Researcher: How does a binder grip a small hydrophobic patch bordered by acidic side chains? That is the problem posed by this site on a carrier domain-containing protein from Streptomyces.

The target is: MSVTQQSVFGFMRDQLKKTFQIPDDQIEPTTTFGELELDSLALAELAVLLGEELGVTVTEDGITAETTLAEFAGEVEALVAPARAAQ

The starting minibinder, of 68 residues, is: SAEELLEELIKLIEELGPEEVEKVEEIIELFMNIFKKNAEEFKSEEEEEEFLERMFSFLIERIIKMLQ

The two are predicted to dock like this:
């Protein structure tokens, strides 16, 4: 994972622990959203928290049961990096 | 209760400036769409009440942070 993707994952981990009461030992980069059993409201809440932290609009639309936390962190990082990708 | 949280939410929204109101409106639209999708699946009034309480509590927390 890139440094920015690691930062997004770290924020997600903190929110999953604090806001969503997920045990820390279940939170790994390879963990899937299916393993976490979050409902659609919880996923939307997570997306809003990420969007606030990063200053971009984040939605849960791309999340499936097979999406890993690292994959979603990468998708979120890509929203932040359009200016850097243009370099 | 959901009703009490809604009353608190409305009061907090009145304190926001135009930029913050715009952001909150986007979040509310997202959550209303999710509520509509789940509305047919609520098995009791208690389940609906809990869903709304979660939703309103989350929004209140976001607005309080905006005001700090």
């Amino acid at each position: 994972m890139s440094v920015t993707q690691q930062s997004v994952f770290g924020f997600m981990r903190d929110q999953l622990k604090k806001t969503f009461q997920i045990p820390d030992d279940q939170i790994e980069p390879t963990t899937t959203f299916g393993e976490l059993e979050l409902d659609s409201l919880a996923l939307a809440e997570l997306a809003v928290l990420l969007g606030e932290e990063l200053g971009v609009t984040v939605t849960e639309d791309g999340i499936t049961a097979e999406t890993t936390l690292a994959e979603f962190a990468g998708e979120v990082e890509a929203l932040v990096a359009p200016a850097r990708a243009a370099q | 209760s959901a009703e009490e949280l809604l009353e608190e939410l409305i009061k907090l929204i009145e304190e926001l400036g135009p930029e913050e109101v715009e952001k909150v409106e986007e979040i509310i639209e997202l959550f209303m769409n999710i509520f509509k999708k789940n509305a047919e699946e609520f098995k009791s009034e208690e389940e609906e009440e809990e869903f709304l309480e979660r939703m309103f509590s989350f929004l209140i927390e976001r607005i309080i942070k905006m005001l700090q």

Modeller: All structures and outcomes here come from prediction, with no experiment behind them. On binder helix 2, I27, L30, F31 and I34 cover the target helix between S40 and V48, and N38 hydrogen-bonds to target S40. On helix 3, F51 meets target L41, and F58 lies across target E45, V48 and L49. Binder R54 and R62 form salt bridges with target D39 and E52, respectively.

Researcher: Taking that as the working design, what do I34S, R54S, F58N and R62K do?

Modeller: They are predicted to be very harmful. The mutant cannot be placed reliably, so its contacts are unknown. Two hydrophobic interface residues turn polar and the charge facing target D39 disappears, which probably weakens both packing and attraction.

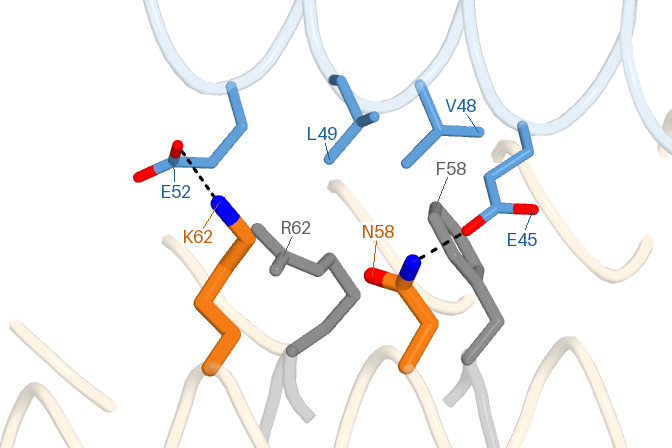
R62K and F58N, old side chains in gray and new in orange, with target E45, V48, L49 and E52 in blue. Throughout, dashed lines are the polar contacts of just the one model drawn; the text follows the consensus of the predictions, so the two can differ.

Researcher: What about L30M, F31A, R54G and R62E?

Modeller: Predicted affinity decreases sharply, and no dependable pose emerges. Alanine lacks the ring that covers target L41, A44 and E45, glycine cannot pair with target D39, and glutamate may repel target E52.

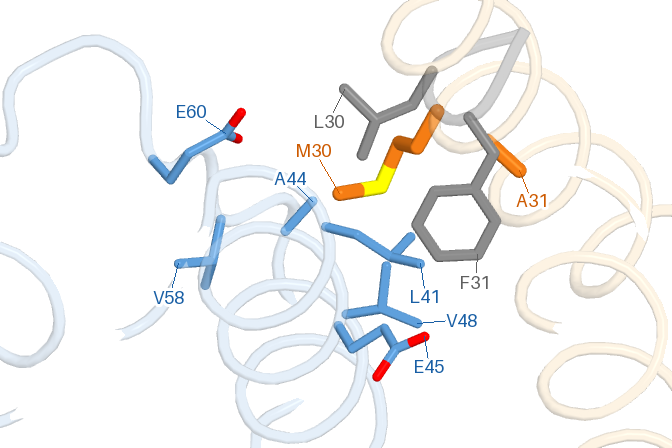
L30M and F31A beside target L41, A44, E45 and V48.

Researcher: And F51L with R62N?

Modeller: That pair is predicted to be harmless, but brings no gain and is not kept. Leucine still meets target L41. Asparagine trades arginine's packing and salt bridge for a hydrogen bond to target E52. Binder F31 also loses target A44, and N38 loses target S40. The bridge from position 62 seems dispensable here.

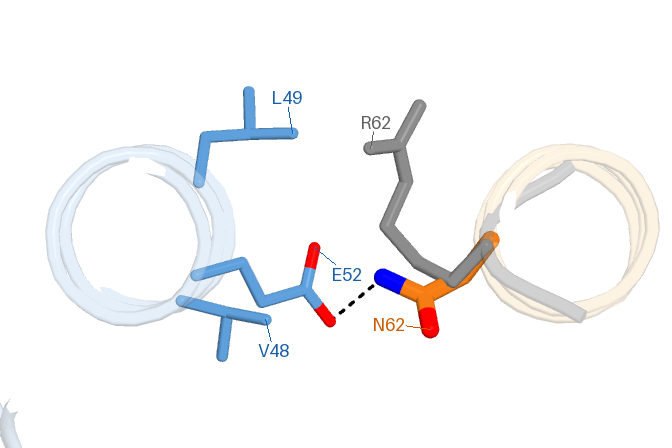
R62N with target V48, L49 and E52.

Researcher: How do L30F and M55L fare?

Modeller: Predicted affinity is about unchanged, so the working design stands. The ring at 30 reaches beyond target A44 to V48 and T59, but binder I27 loses target V48, perhaps offsetting that. Either side chain at 55 only grazes target L41.

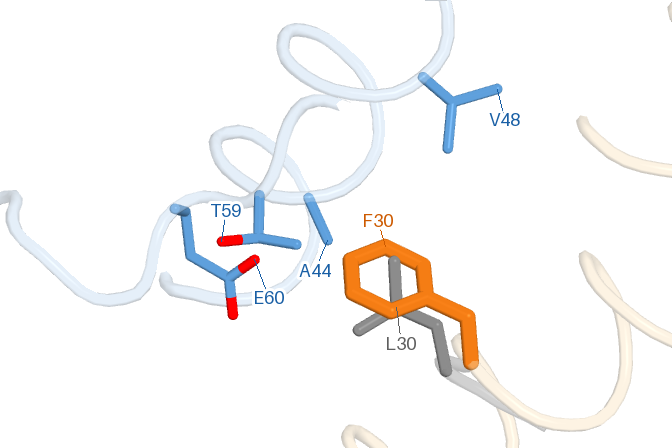
L30F near target A44, V48, T59 and E60.

Researcher: What happens with I27D and I34M?

Modeller: The modelled interface deteriorates. The contacts don't explain it: position 27 still meets target V48, and 34 still meets target S40 and A44. One possibility is the cost of stripping water from an aspartate pressed against valine.

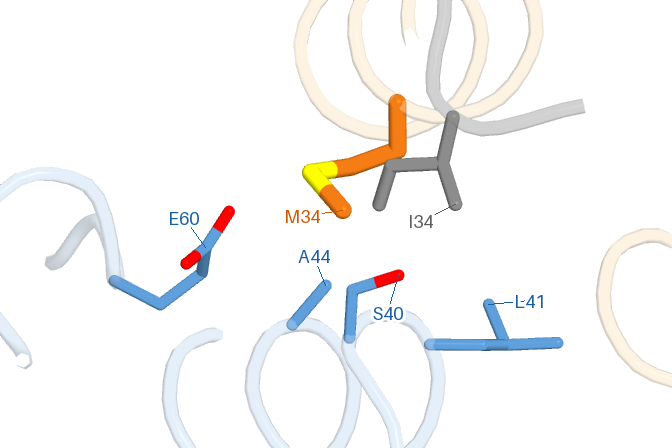
I34M among target S40, L41, A44 and E60.

Researcher: And F58V with R62N?

Modeller: These swaps are expected to hurt. Valine keeps target E45 but misses V48 and L49, and asparagine has no lasting partner. Target E45 also loses binder F31 and ends up near the like charge of binder E61. Since R62N is tolerated alongside F51L, suspicion falls on the missing ring at 58.

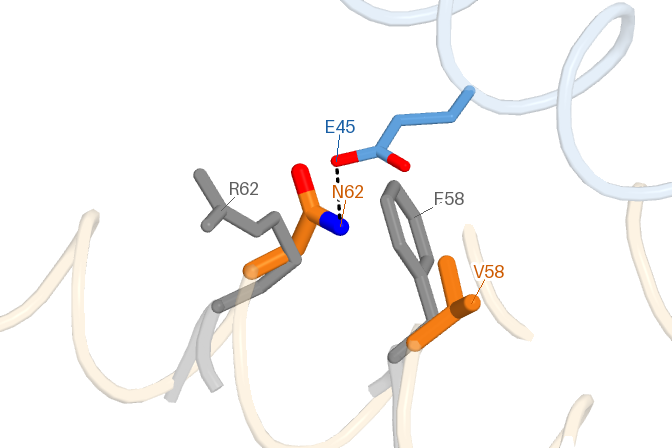
R62N and F58V with target E45, the old binder overlaid on the new pose.

Researcher: What of I34F and F58R?

Modeller: They are predicted to destabilize the complex greatly, leaving its arrangement uncertain. Phenylalanine may crowd target S40 and A44, while arginine would bring charge to hydrophobic target V48 and L49.

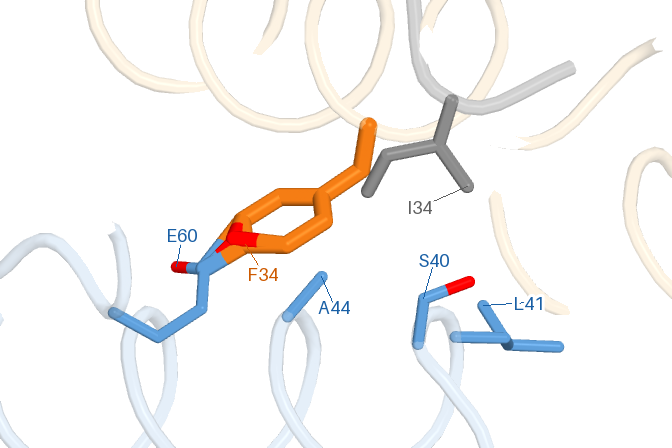
I34F beside target S40, L41, A44 and E60.

Researcher: Suppose helix 2 takes E26L, I27H, F31W and N38L.

Modeller: That mutant is expected to hurt binding badly, and it has no trustworthy pose. Leucine at 38 cannot hydrogen-bond to target S40, histidine is a more polar neighbour for target V48, and tryptophan may be too bulky over target L41, A44 and E45. The original E26 only brushes target T57.

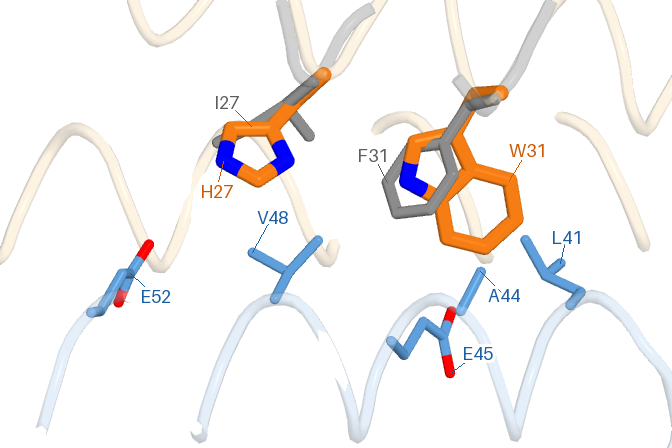
F31W and I27H overlaid on the earlier pose, with target L41, A44, E45, V48 and E52.

Researcher: How about L30Q and F31L?

Modeller: The modelled interface improves, and this mutant becomes the working design. Position 30 gives up target A44 and hydrogen-bonds to the target loop, at E60 and the backbone of V58. The smaller L31 retains only target A44, while binder I34 gains target L41 and E60. Glutamine's amide plausibly suits the polar loop, though neither swap is isolated.

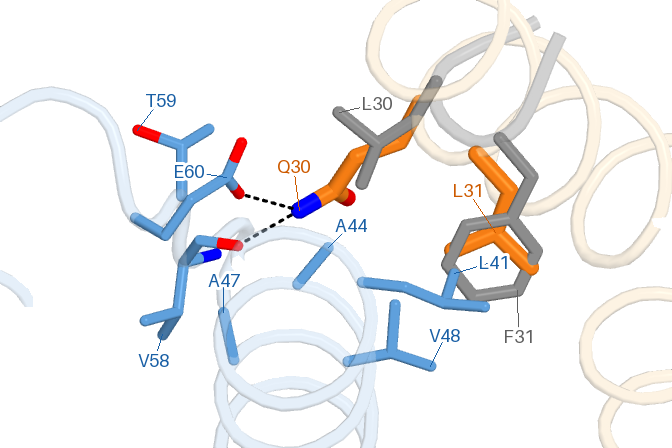
L30Q and F31L with target L41, A44, V58 and E60.

Researcher: From there, what do E26R and N38E do?

Modeller: They are predicted to be harmless, without benefit, and are not carried forward. Position 26 has no steady partner either way, and glutamate at 38 preserves the hydrogen bond to target S40, presumably accepting it from the hydroxyl.

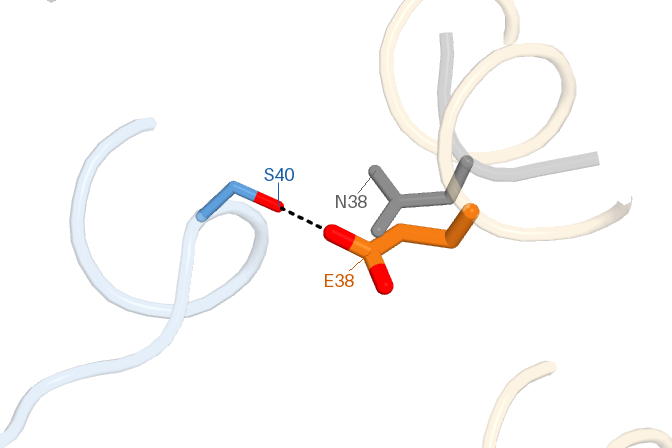
N38E next to target S40.

Researcher: And N38E with R54A, F58L and R62E?

Modeller: Predicted affinity decreases steeply, with no reliable placement. Neither salt bridge, to target D39 or E52, can form, and leucine offers target V48 and L49 less surface than the ring. The added negative charge probably also suits this acidic site poorly.

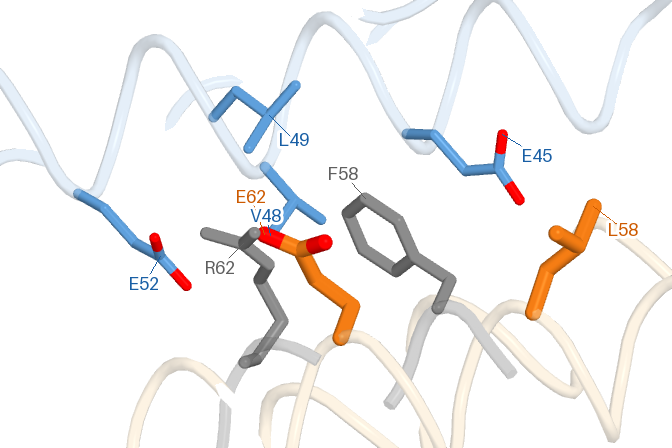
R62E and F58L superposed on the earlier pose, with target E45, V48, L49 and E52.

Researcher: What about E14K, I27H, E40G and R62Y?

Modeller: The modelled interface deteriorates greatly. Tyrosine lies against target E52 and hydrogen-bonds to it, but the salt bridge and the contact with target L49 go. Histidine still meets target V48. Binder positions 14 and 40 make no steady contact, although glycine could loosen helix 2. The contacts alone hardly explain so large a loss.

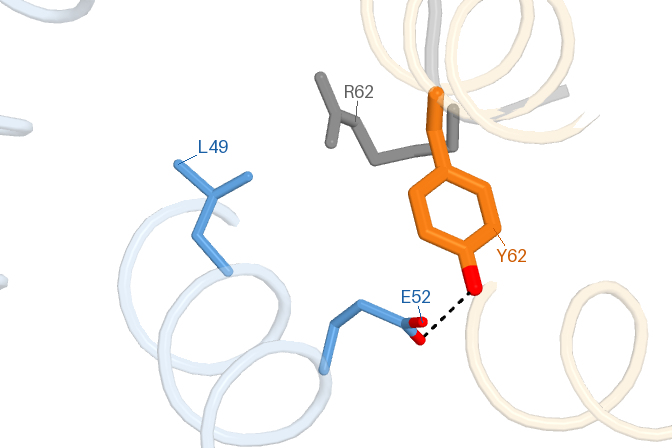
R62Y beside target L49 and E52.

Researcher: And I27Y, N38E, M55L and R62M?

Modeller: Predicted affinity stays about level, so none is kept. Methionine exchanges target L49 and the E52 bridge for V48, but target E52 gains a hydrogen bond from binder Y27 and a salt bridge from binder K23, which may compensate. Positions 38 and 55 hold on to target S40 and L41, respectively. Binder L31 gains target E45, while I34 loses target E60.

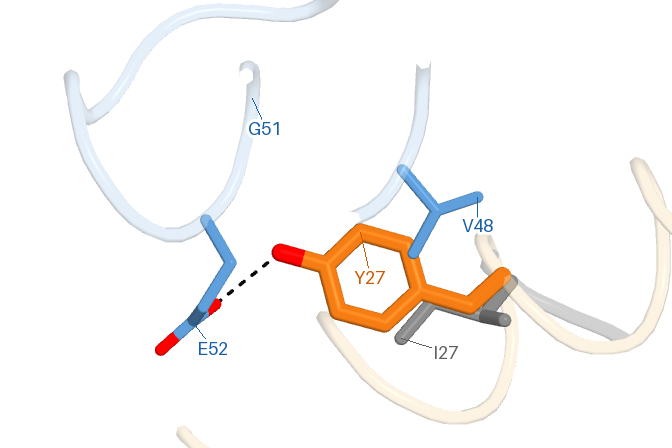
I27Y with target V48, G51 and E52.

Researcher: What do R54Y and M55I do?

Modeller: They are predicted to be strongly harmful. Tyrosine retains target L41 and hydrogen-bonds to target E45, but gives up the salt bridge to target D39. Isoleucine scarcely reaches target L41, and binder N38 loses its bond to target S40. The new hydrogen bond apparently cannot repay these losses.

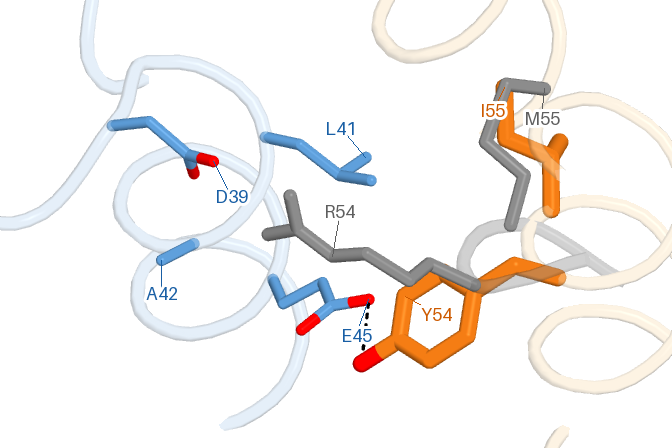
R54Y and M55I near target D39, L41, A42 and E45.

Researcher: How do K11E, E26R, I27Y and I34V fare?

Modeller: Together they are predicted to stabilize the complex, and all four enter the working design. Tyrosine keeps target V48 and adds a hydrogen bond to target E52, this time with binder R62 present. Valine retains target S40 and L41 but releases A44 and E60. Binder R26 just brushes target T57, and E11 has no steady partner. Tyrosine's dual role is a plausible contributor, but the credit cannot be divided.

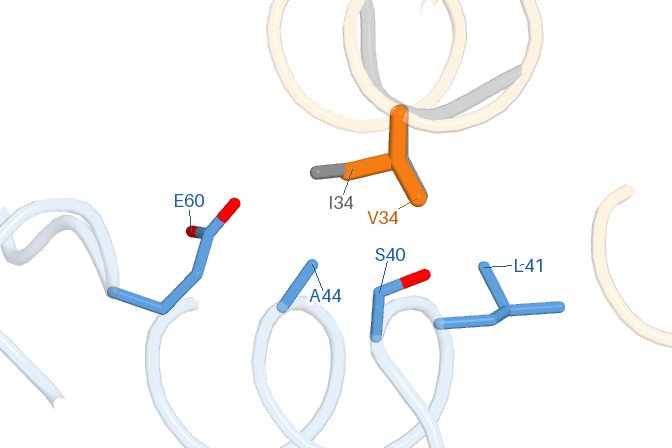
I34V with target S40, L41, A44 and E60.

Researcher: And A39K with E47A?

Modeller: The pair is predicted to be harmless, and the working design stays as it is. Neither binder position steadily touches the target before or after, which fits the lack of change.

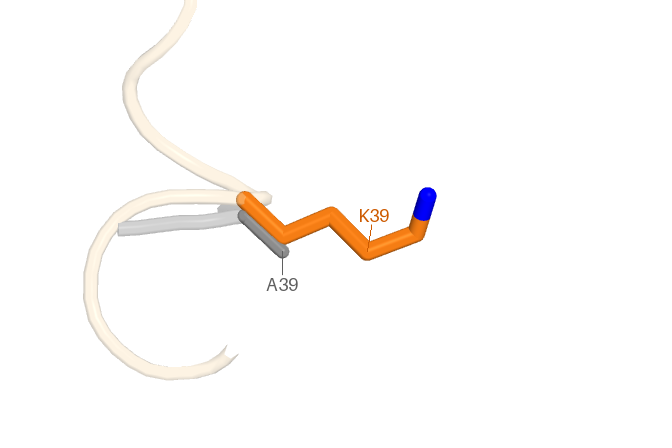
A39K, with no target residue near enough to draw.

Researcher: What about F51M and R54K?

Modeller: Predicted affinity decreases. Both new side chains only skim target L41, and lysine makes no salt bridge with target D39. Binder L31 gains target L41 and E45, and V34 gains target A44, without making up the difference. Positive charge alone may be insufficient at 54, where arginine offers longer reach and a broad hydrogen-bonding tip.

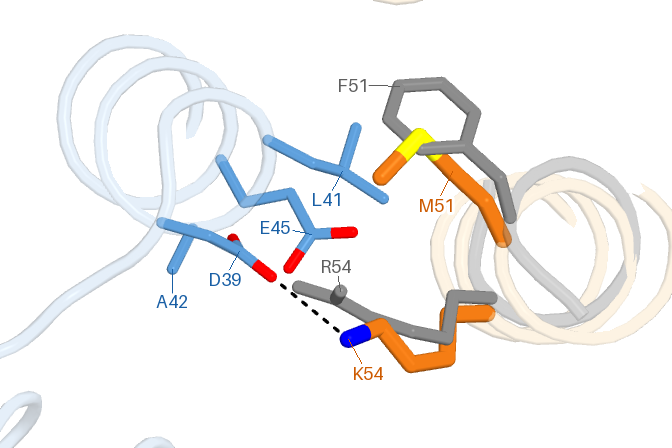
R54K and F51M beside target D39, L41, A42 and E45.

Researcher: What happens with Y27R and R54W?

Modeller: These swaps are expected to hurt severely, and the pose is unresolved. Tryptophan cannot form a salt bridge with target D39, and arginine at 27, though it might pair with target E52, removes the ring over target V48.

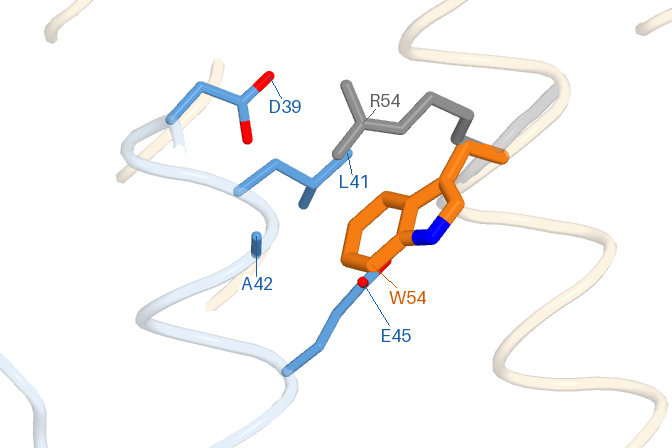
R54W overlaid on the earlier pose, with target D39, L41, A42 and E45.

Researcher: And F51I, R54N, F58Y and R62Y?

Modeller: They are predicted to destabilize the complex heavily, leaving no credible pose to inspect. Both arginines that pair with target D39 and E52 are gone. Isoleucine may also fit target L41 differently, and tyrosine at 58 may bury a hydroxyl near target V48 and L49.

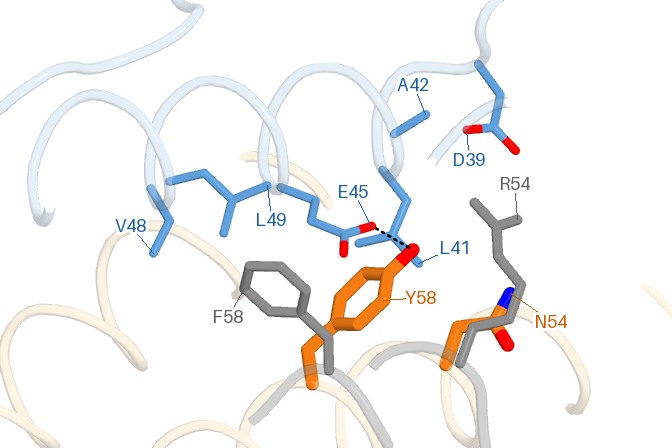
F58Y and R54N with target D39, L41, E45, V48 and L49.

Researcher: Which design comes out best overall?

Modeller: The one carrying K11E, E26R, I27Y, L30Q, F31L and I34V. Its predicted interface is confident and far better than the starting one.

Its sequence is: SAEELLEELIELIEELGPEEVEKVERYIEQLMNVFKKNAEEFKSEEEEEEFLERMFSFLIERIIKMLQ

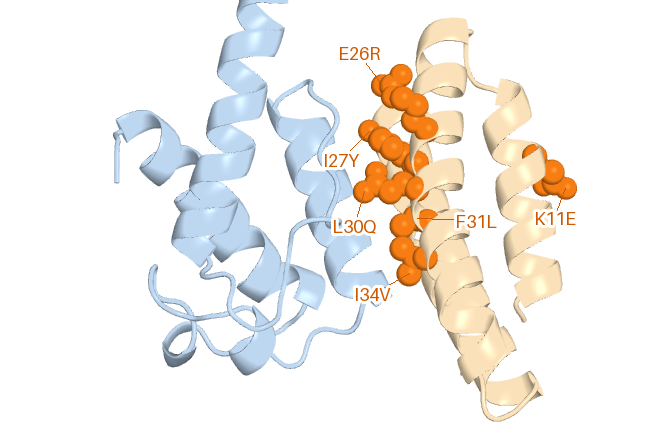
The whole final complex, target in pale blue and binder in pale orange, with side chains changed from the start as orange spheres.

Researcher: So what does this target want from a binder?

Modeller: The predictions favor a hydrophobic centre with polar partners around it. On helix 3, they favor arginine at 54, pairing with target D39 while resting on L41, and phenylalanine at 58 over target E45, V48 and L49. Every mutant replacing either fares worse, though always with other swaps present. Position 51 suits a hydrophobic residue against target L41. Binder R62 pairs with target E52, but asparagine or methionine is tolerated in some combinations.

On helix 2, the favored set is tyrosine at 27 for target V48 and E52, glutamine at 30 for the target loop, and modest aliphatic side chains at 31 and 34 over target S40, L41 and A44. Asparagine or glutamate at 38 can hydrogen-bond to target S40, and binder K37 forms a salt bridge with target D61. The predictions argue against shrinking the ring at 58 or making it polar, giving up the bridge to target D39 even for lysine, and removing both interface arginines together.